# Side-chain changes in a minibinder against glycoside hydrolase family 15

The target is a glycoside hydrolase family 15 protein from Parasutterella.

Target sequence: MAIEKLYDVWARRNPEWENHFEETLLRLFTDYGVGSSELTSAKGKTFGAGYELYIYAFFIGLYADKKRELTGDTKGFGQPIQYWGNLDSKKFRKAYPKLREYIFTALVAKTEELDLIALEKGEITDRKAVDYLINTMEQYANYGFHAIEEKLKDNPNCFYKNTGFLDMILDYVQTQTKDVSDEDLEDL

Starting binder: MSEKLKRKMKLANKKFEKELKKLIKKYRKRLENPDENDPDAGETQFDAFVKAHARLMKLYLKNA

Backbone model:
Amino acid sequence: MAIEKLYDVWARRNPEWENHFEETLLRLFTDYGVGSSELTSAKGKTFGAGYELYIYAFFIGLYADKKRELTGDTKGFGQPIQYWGNLDSKKFRKAYPKLREYIFTALVAKTEELDLIALEKGEITDRKAVDYLINTMEQYANYGFHAIEEKLKDNPNCFYKNTGFLDMILDYVQTQTKDVSDEDLEDL
Amino acid sequence: MSEKLKRKMKLANKKFEKELKKLIKKYRKRLENPDENDPDAGETQFDAFVKAHARLMKLYLKNA
């Protein structure tokens, strides 16, 4: 059983989010819920799909290295992960299927419940392994959704700036990397 | 295995930080000086973020 098979099982899943974010974040920053993929050039619409905001929220949690359990009613998107970033009908945007591979690699690295030796021995199933990965993904994304919501409440003007989301993610990345020197990068 | 991946991720994130800073400066300059001939004029903040990760992912996948 190869890690590539585990990726395929994971990519067929629909990770969930707390339902209340539909009205507070998804409708505000994405085309989610309006039924159209009409790409606007408006800089206030930062995300072309709901799963794009989800991916962004996931990376906030990942870079903060903080998880948050989902509470209340939850729902998933209409497309499983394997279709995220394909953009087959999106004008003027480039597809990004490689991002899913990066997300998966990060999940394998950050999911403490996943024992790859036990998986290879058949002591846990592919389904159980993917359940661990999905749970990690959902909890990182949930931390990120809550962080965005809190920032919007405290300083809504930061997201009206054309770089507000980029600035937010940069702040989280800098916190994680402040103890890494340029000399450490030579091993890459 | 998991610890090796965590180390690779931390080093990759430092390279990502450098690329993200460059892309943020470029993205901000583009918005301040709009150019209708710029092929990236419709680029969103998420598109810029993905570009930074695409560059990082290319390096990371070669080393895996």

None of these binders has been made or tested, so every structure and binding effect is a prediction.

## Y27->R + R28->P

True or false: Y27->R + R28->P would boost the binder's affinity. False; predicted affinity stays level, and the starting design remains the parent. On the binder's first helix, R27 trades contact with target L166 for a hydrogen bond to the backbone of target N162. P28 loses a hydrogen bond to target T163 and a salt bridge to target D167. Gains and losses may cancel, or each may matter little.

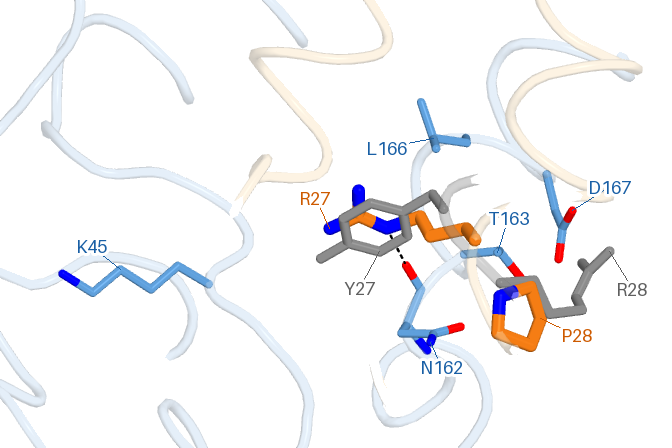
Y27->R + R28->P, with old side chains in gray, new ones in orange, and target residues including N162, T163, L166 and D167 in blue. Each close-up shows one of several predicted models, with close polar atoms joined by dashes; only those that persist from model to model count as bonds in the text.

## E36->D

Does the E36->D variant hold the target more tightly? Seemingly not; its modelled grip stays similar, and the parent stands. This binder loop position makes no lasting target contact with either residue, so shortening the side chain while keeping its charge probably has little to disturb.

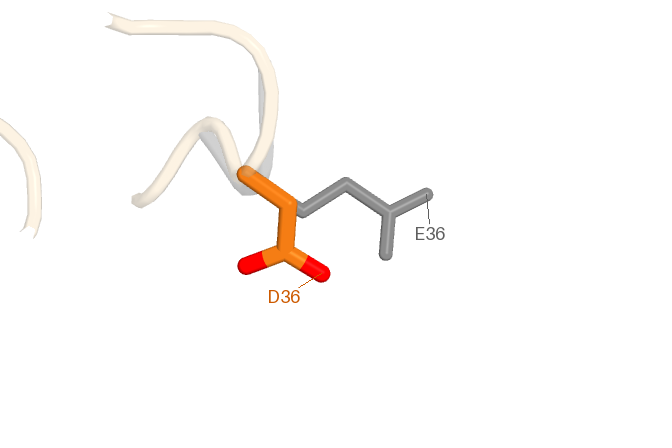
E36->D, with no target residue near enough to show.

## I24->M + R28->E

How does I24->M + R28->E alter the way the binder recognises the target? Predicted recognition is essentially unchanged, so the pair is set aside. In the first helix, flexible M24 keeps isoleucine's contacts with target L166 and L170 and also reaches target D167. E28 still touches target T163 but loses arginine's hydrogen bond and salt bridge.

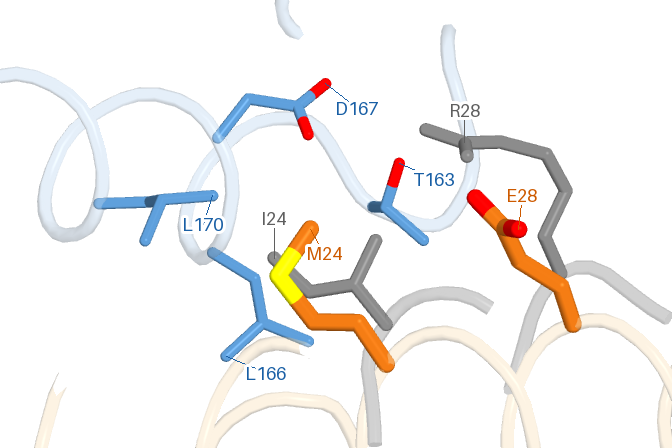
I24->M + R28->E beside target T163, L166, D167 and L170.

## F49->A

Where does the F49->A variant stand relative to the parent? Ahead in predicted binding, and it becomes the new parent. In the binder's second helix, phenylalanine lies against target F59 and I169, whereas alanine reaches only F59.

Why might less side chain help? The ring may be too bulky for the helix to settle well. Consistent with that, binder H53 gains a hydrogen bond to the backbone of target Y102, and binder D47 a salt bridge to target K94, although binder Y60 leaves target T105.

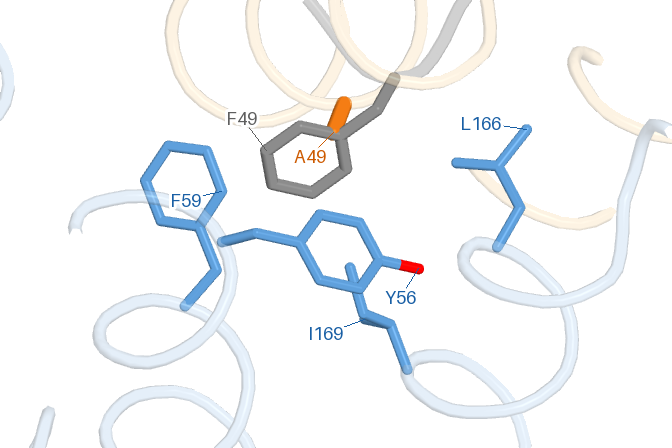
F49->A among target Y56, F59, L166 and I169.

## A48->V

Does A48->V disrupt the binder's association with the target? No, association is predicted to be greatly promoted, and the change is kept. Both residues rest against target L166 from the second helix. Valine's two extra carbons plausibly cover that leucine more fully, burying more nonpolar surface. No new partner appears, however, and binder K10 loses its salt bridge to target D179, so the contacts alone do not explain so large a gain.

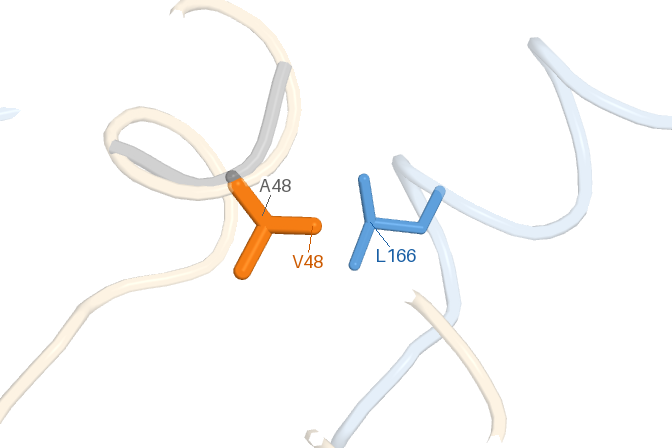
A48->V next to target L166.

## L31->E

True or false: L31->E would raise affinity for the target. False; computed affinity goes down, and leucine stays. Late in the first helix, L31 leans on target N162, which glutamate only grazes. A carboxylate likely prefers water to this close contact, and the return of the salt bridge between binder K10 and target D179 does not compensate.

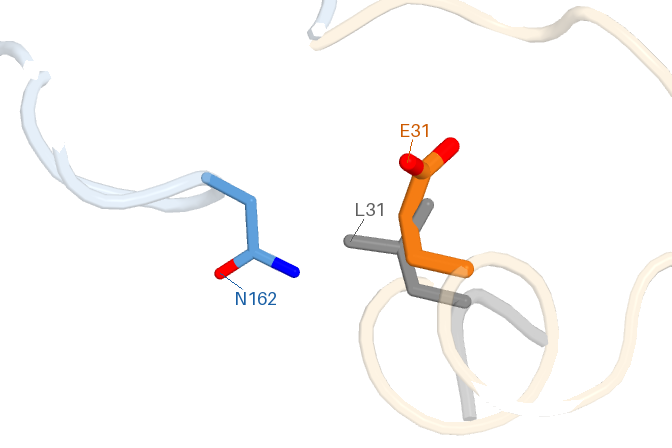
L31->E next to target N162.

## L56->A

Does the L56->A variant hold on more tightly? Seemingly yes; its predicted grip firms, and it becomes the parent. Leucine in the second helix presses on target Y63, while alanine hardly reaches it. Meanwhile binder N13 gains contact with that tyrosine, binder M9 with target K110, and binder F16 with target I169. A few contacts elsewhere lapse, but removing bulk may let the first helix sit closer.

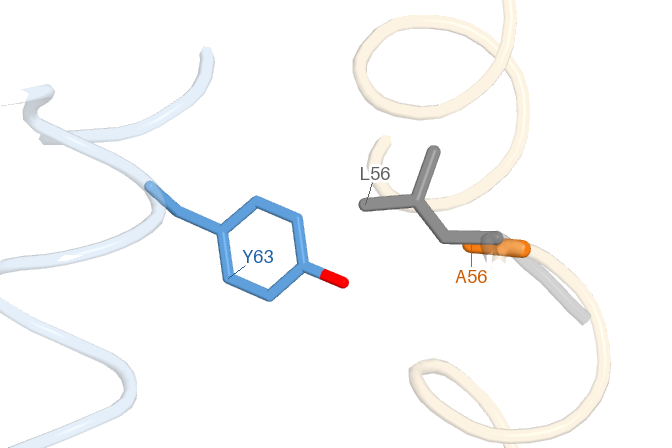
L56->A beside target Y63.

## I24->L

How does I24->L affect recognition of the target? Predicted recognition worsens sharply, so isoleucine is retained. I24 spans target L166 and L170, but leucine keeps only L170. The whole binder shifts, and binder M9, L11 and N13 lose their respective contacts with target K110, D184 and Y63.

These side chains are isomers, which points to shape as the likely cause. Since unbranched methionine is tolerated alongside R28->E, the trouble may be leucine's branch, one carbon farther out than isoleucine's.

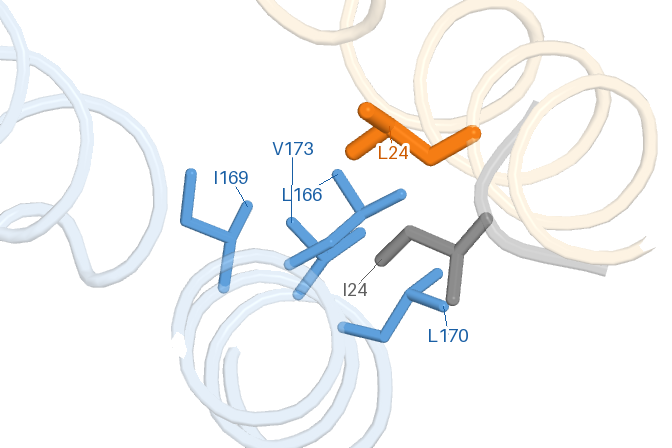
I24->L, with the old binder overlaid on the new pose, near target L166, I169, L170 and V173.

## K21->L + Y27->R

Can you tell where K21->L + Y27->R stands against the parent? Level in predicted binding, so neither change is carried forward. In the first helix, L21 touches target L170 just as lysine does. R27 again hydrogen bonds to the backbone of target N162 while staying against target T163. Added salt bridges elsewhere bring no evident benefit, perhaps because water competes for those charges.

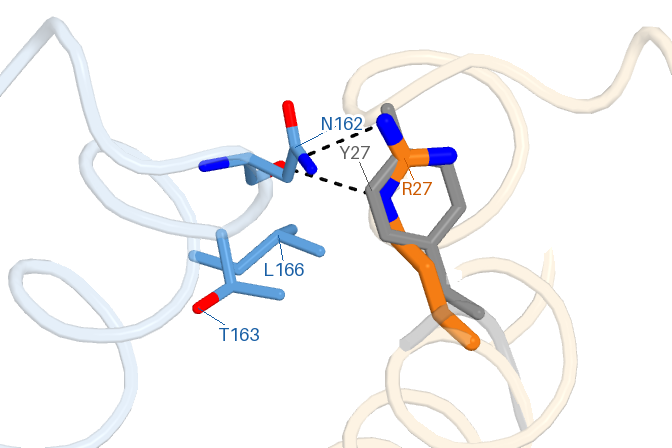
Y27->R near target N162, T163 and L166.

## K8->L + R28->E

Does K8->L + R28->E disrupt association? No, modelled association is promoted, and both first-helix changes enter the parent. K8 has no regular partner, whereas L8 makes a hydrophobic contact with target L188. E28 stays against target T163, giving up the hydrogen bond to it and the salt bridge to target D167. The new leucine contact is a tempting explanation, but neither change is tried alone, so the credit belongs to the pair.

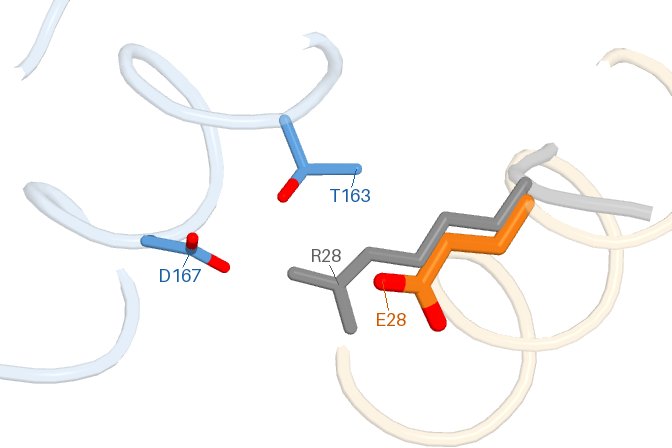
R28->E beside target T163 and D167.

## Y60->R

True or false: Y60->R would boost affinity. False; predicted affinity falls, and the parent is unchanged. Near the end of the second helix, both residues touch target T105 and A109, so their partners do not explain the drop. One possibility is that a positive charge sits poorly against these small, uncharged side chains.

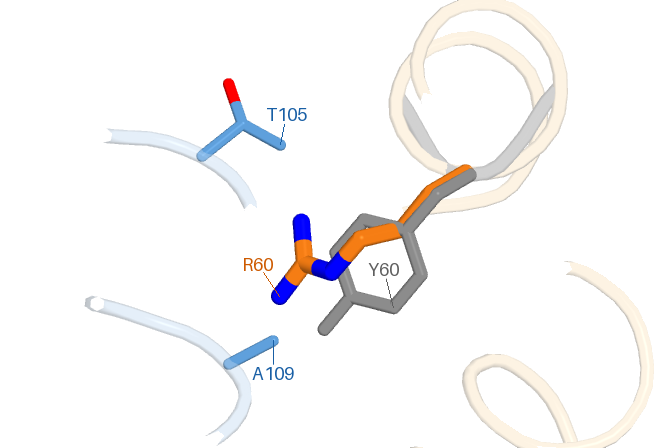
Y60->R against target T105 and A109.

## Y60->V

Does the Y60->V variant grip the target more tightly? Apparently not; its computed grip is similar, and tyrosine stays. Valine keeps target T105 but loses target A109, which binder L5 and M9 now touch. Taken with the arginine result, this suggests that the ring is dispensable and that an uncharged side chain suits the spot.

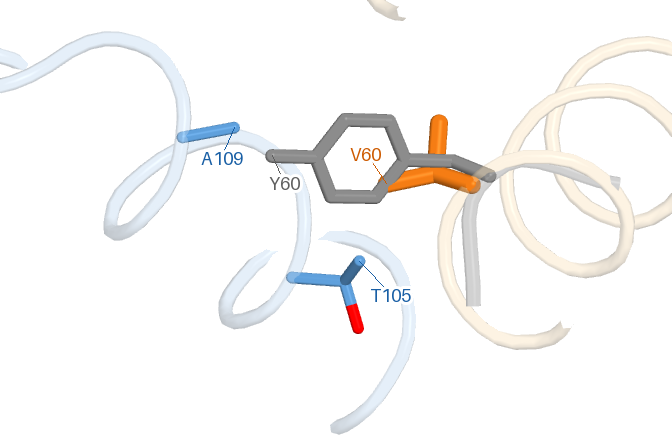
Y60->V near target T105 and A109.

## A49->V

How does A49->V alter recognition? It is about the same in the prediction, so alanine remains. Valine keeps target F59 and reaches target I169, as phenylalanine does, while binder L20 loses its own contact with I169. The site appears to have room for a small branched side chain, though an aromatic ring may crowd it.

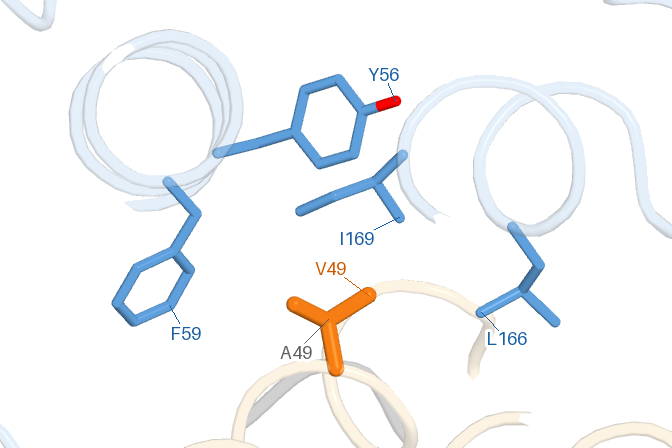
A49->V among target Y56, F59, L166 and I169.

## L59->K

Where would you place L59->K relative to the parent? Behind it in predicted binding, so the change is dropped. From the second helix, L59 nestles against target L188, which lysine scarcely meets. Binder L8 also loses L188, and binder R7 loses its salt bridge to target D184. A charge here probably loosens a small cluster of leucines.

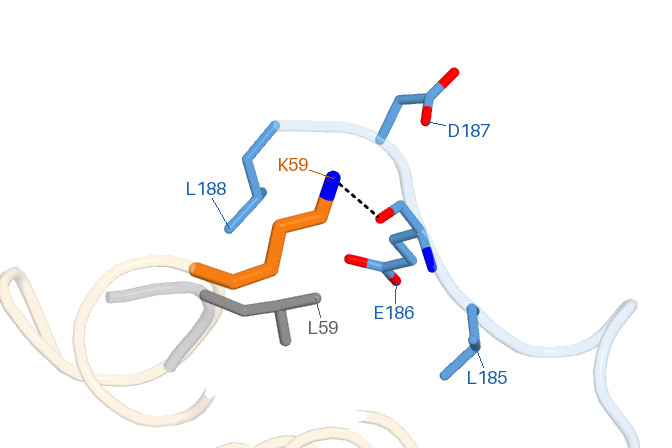
L59->K near target L185, E186, D187 and L188.

## L11->V + M57->A

Does L11->V + M57->A disrupt association with the target? Yes, it is predicted to, and the parent stands. In the first helix, V11 retains target L185 and L188 but loses D184. In the second, A57 retains target Y102 but loses T105 and A106. Both shorter side chains seem to leave target surface uncovered, though their shares of the loss cannot be separated.

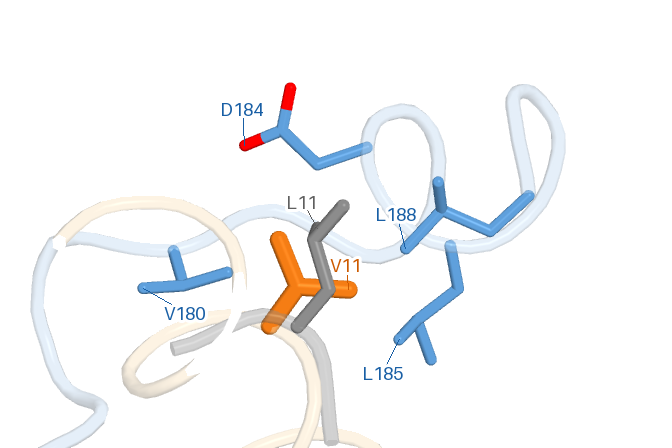
L11->V among target V180, D184, L185 and L188.

## K10->L

True or false: K10->L would improve affinity. False; expected affinity holds level, and lysine stays. In this parent, K10 on the first helix only brushes target D179 and V180. Leucine makes a fuller contact with V180, a reasonable nonpolar match, but perhaps one too exposed to add much.

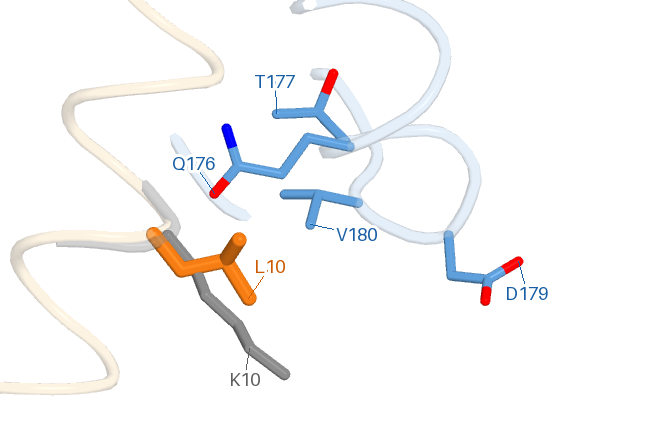
K10->L near target Q176, T177, D179 and V180.

## F16->M

Does the F16->M variant cling more tightly? Seemingly not; its predicted hold is much the same, and the change is not kept. Methionine preserves this first-helix position's contacts with target Y63 and V173 but misses I169, while binder K14 gains a salt bridge to target D182. A flexible hydrophobic chain can apparently stand in for the ring.

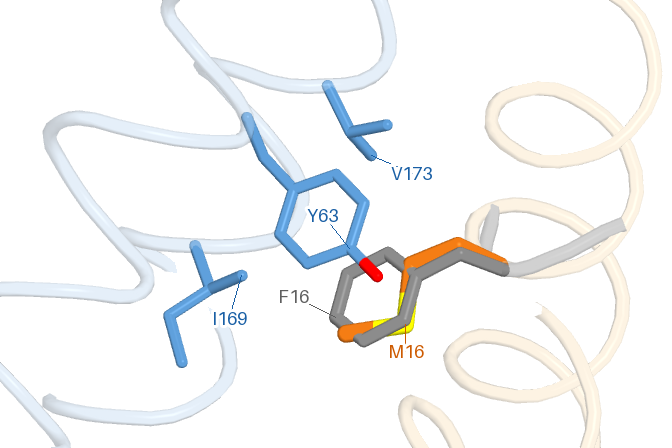
F16->M among target Y63, I169 and V173.

## A54->F

How does A54->F change the way the binder recognises its target? Modelled recognition is about unchanged, and the parent stays. Alanine in the second helix touches only target Y102, while phenylalanine also reaches target K98 and L99. The contacts do not explain why this wider reach brings no gain.

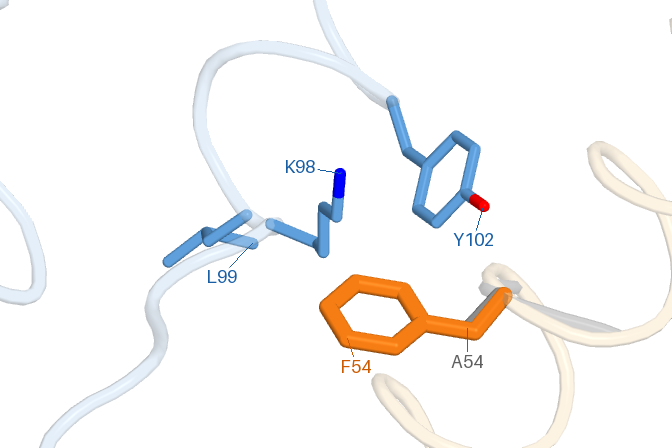
A54->F beside target K98, L99 and Y102.

## What the target wants from a binder

The best design overall carries K8->L + R28->E + A48->V + F49->A + L56->A. It is predicted to bind far better than the start, with a confidently modelled interface.

Final binder: MSEKLKRLMKLANKKFEKELKKLIKKYEKRLENPDENDPDAGETQFDVAVKAHARAMKLYLKNA

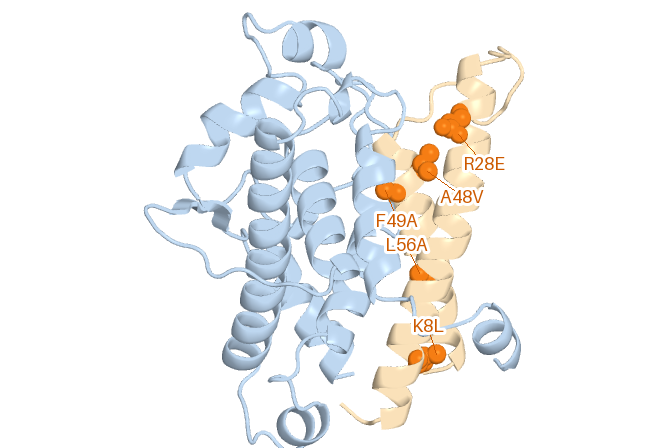
The whole final complex, with the target in pale blue, the binder in pale orange, and side chains that differ from the start as orange spheres.

The predictions favor well-fitted nonpolar side chains against target F59, Y63, L166, I169 and L170. On the binder, that means valine at 48, isoleucine at 24, alanine or valine at 49, alanine at 56, and phenylalanine or methionine at 16. They also favor leucine at 31 against target N162, and at 59, which joins binder L8 and L11 around target L188.

Polar contacts accompany this core: binder Q45 hydrogen bonds to the target backbone at N162 and G164 through L166, binder H53 to target Y63 and the Y102 backbone, and binder E17 to target T177. Like binder F46 and V50, which add nonpolar contact, these residues are never varied, so their importance is inferred from structure alone.

In the binder, the predictions disfavor bulk at 49 and 56, leucine at 24, glutamate at 31, positive charge at 59 or 60, and shortening 11 and 57 together. Extra contacts often leave predicted binding level, so how a side chain fits appears to matter more than how much it touches.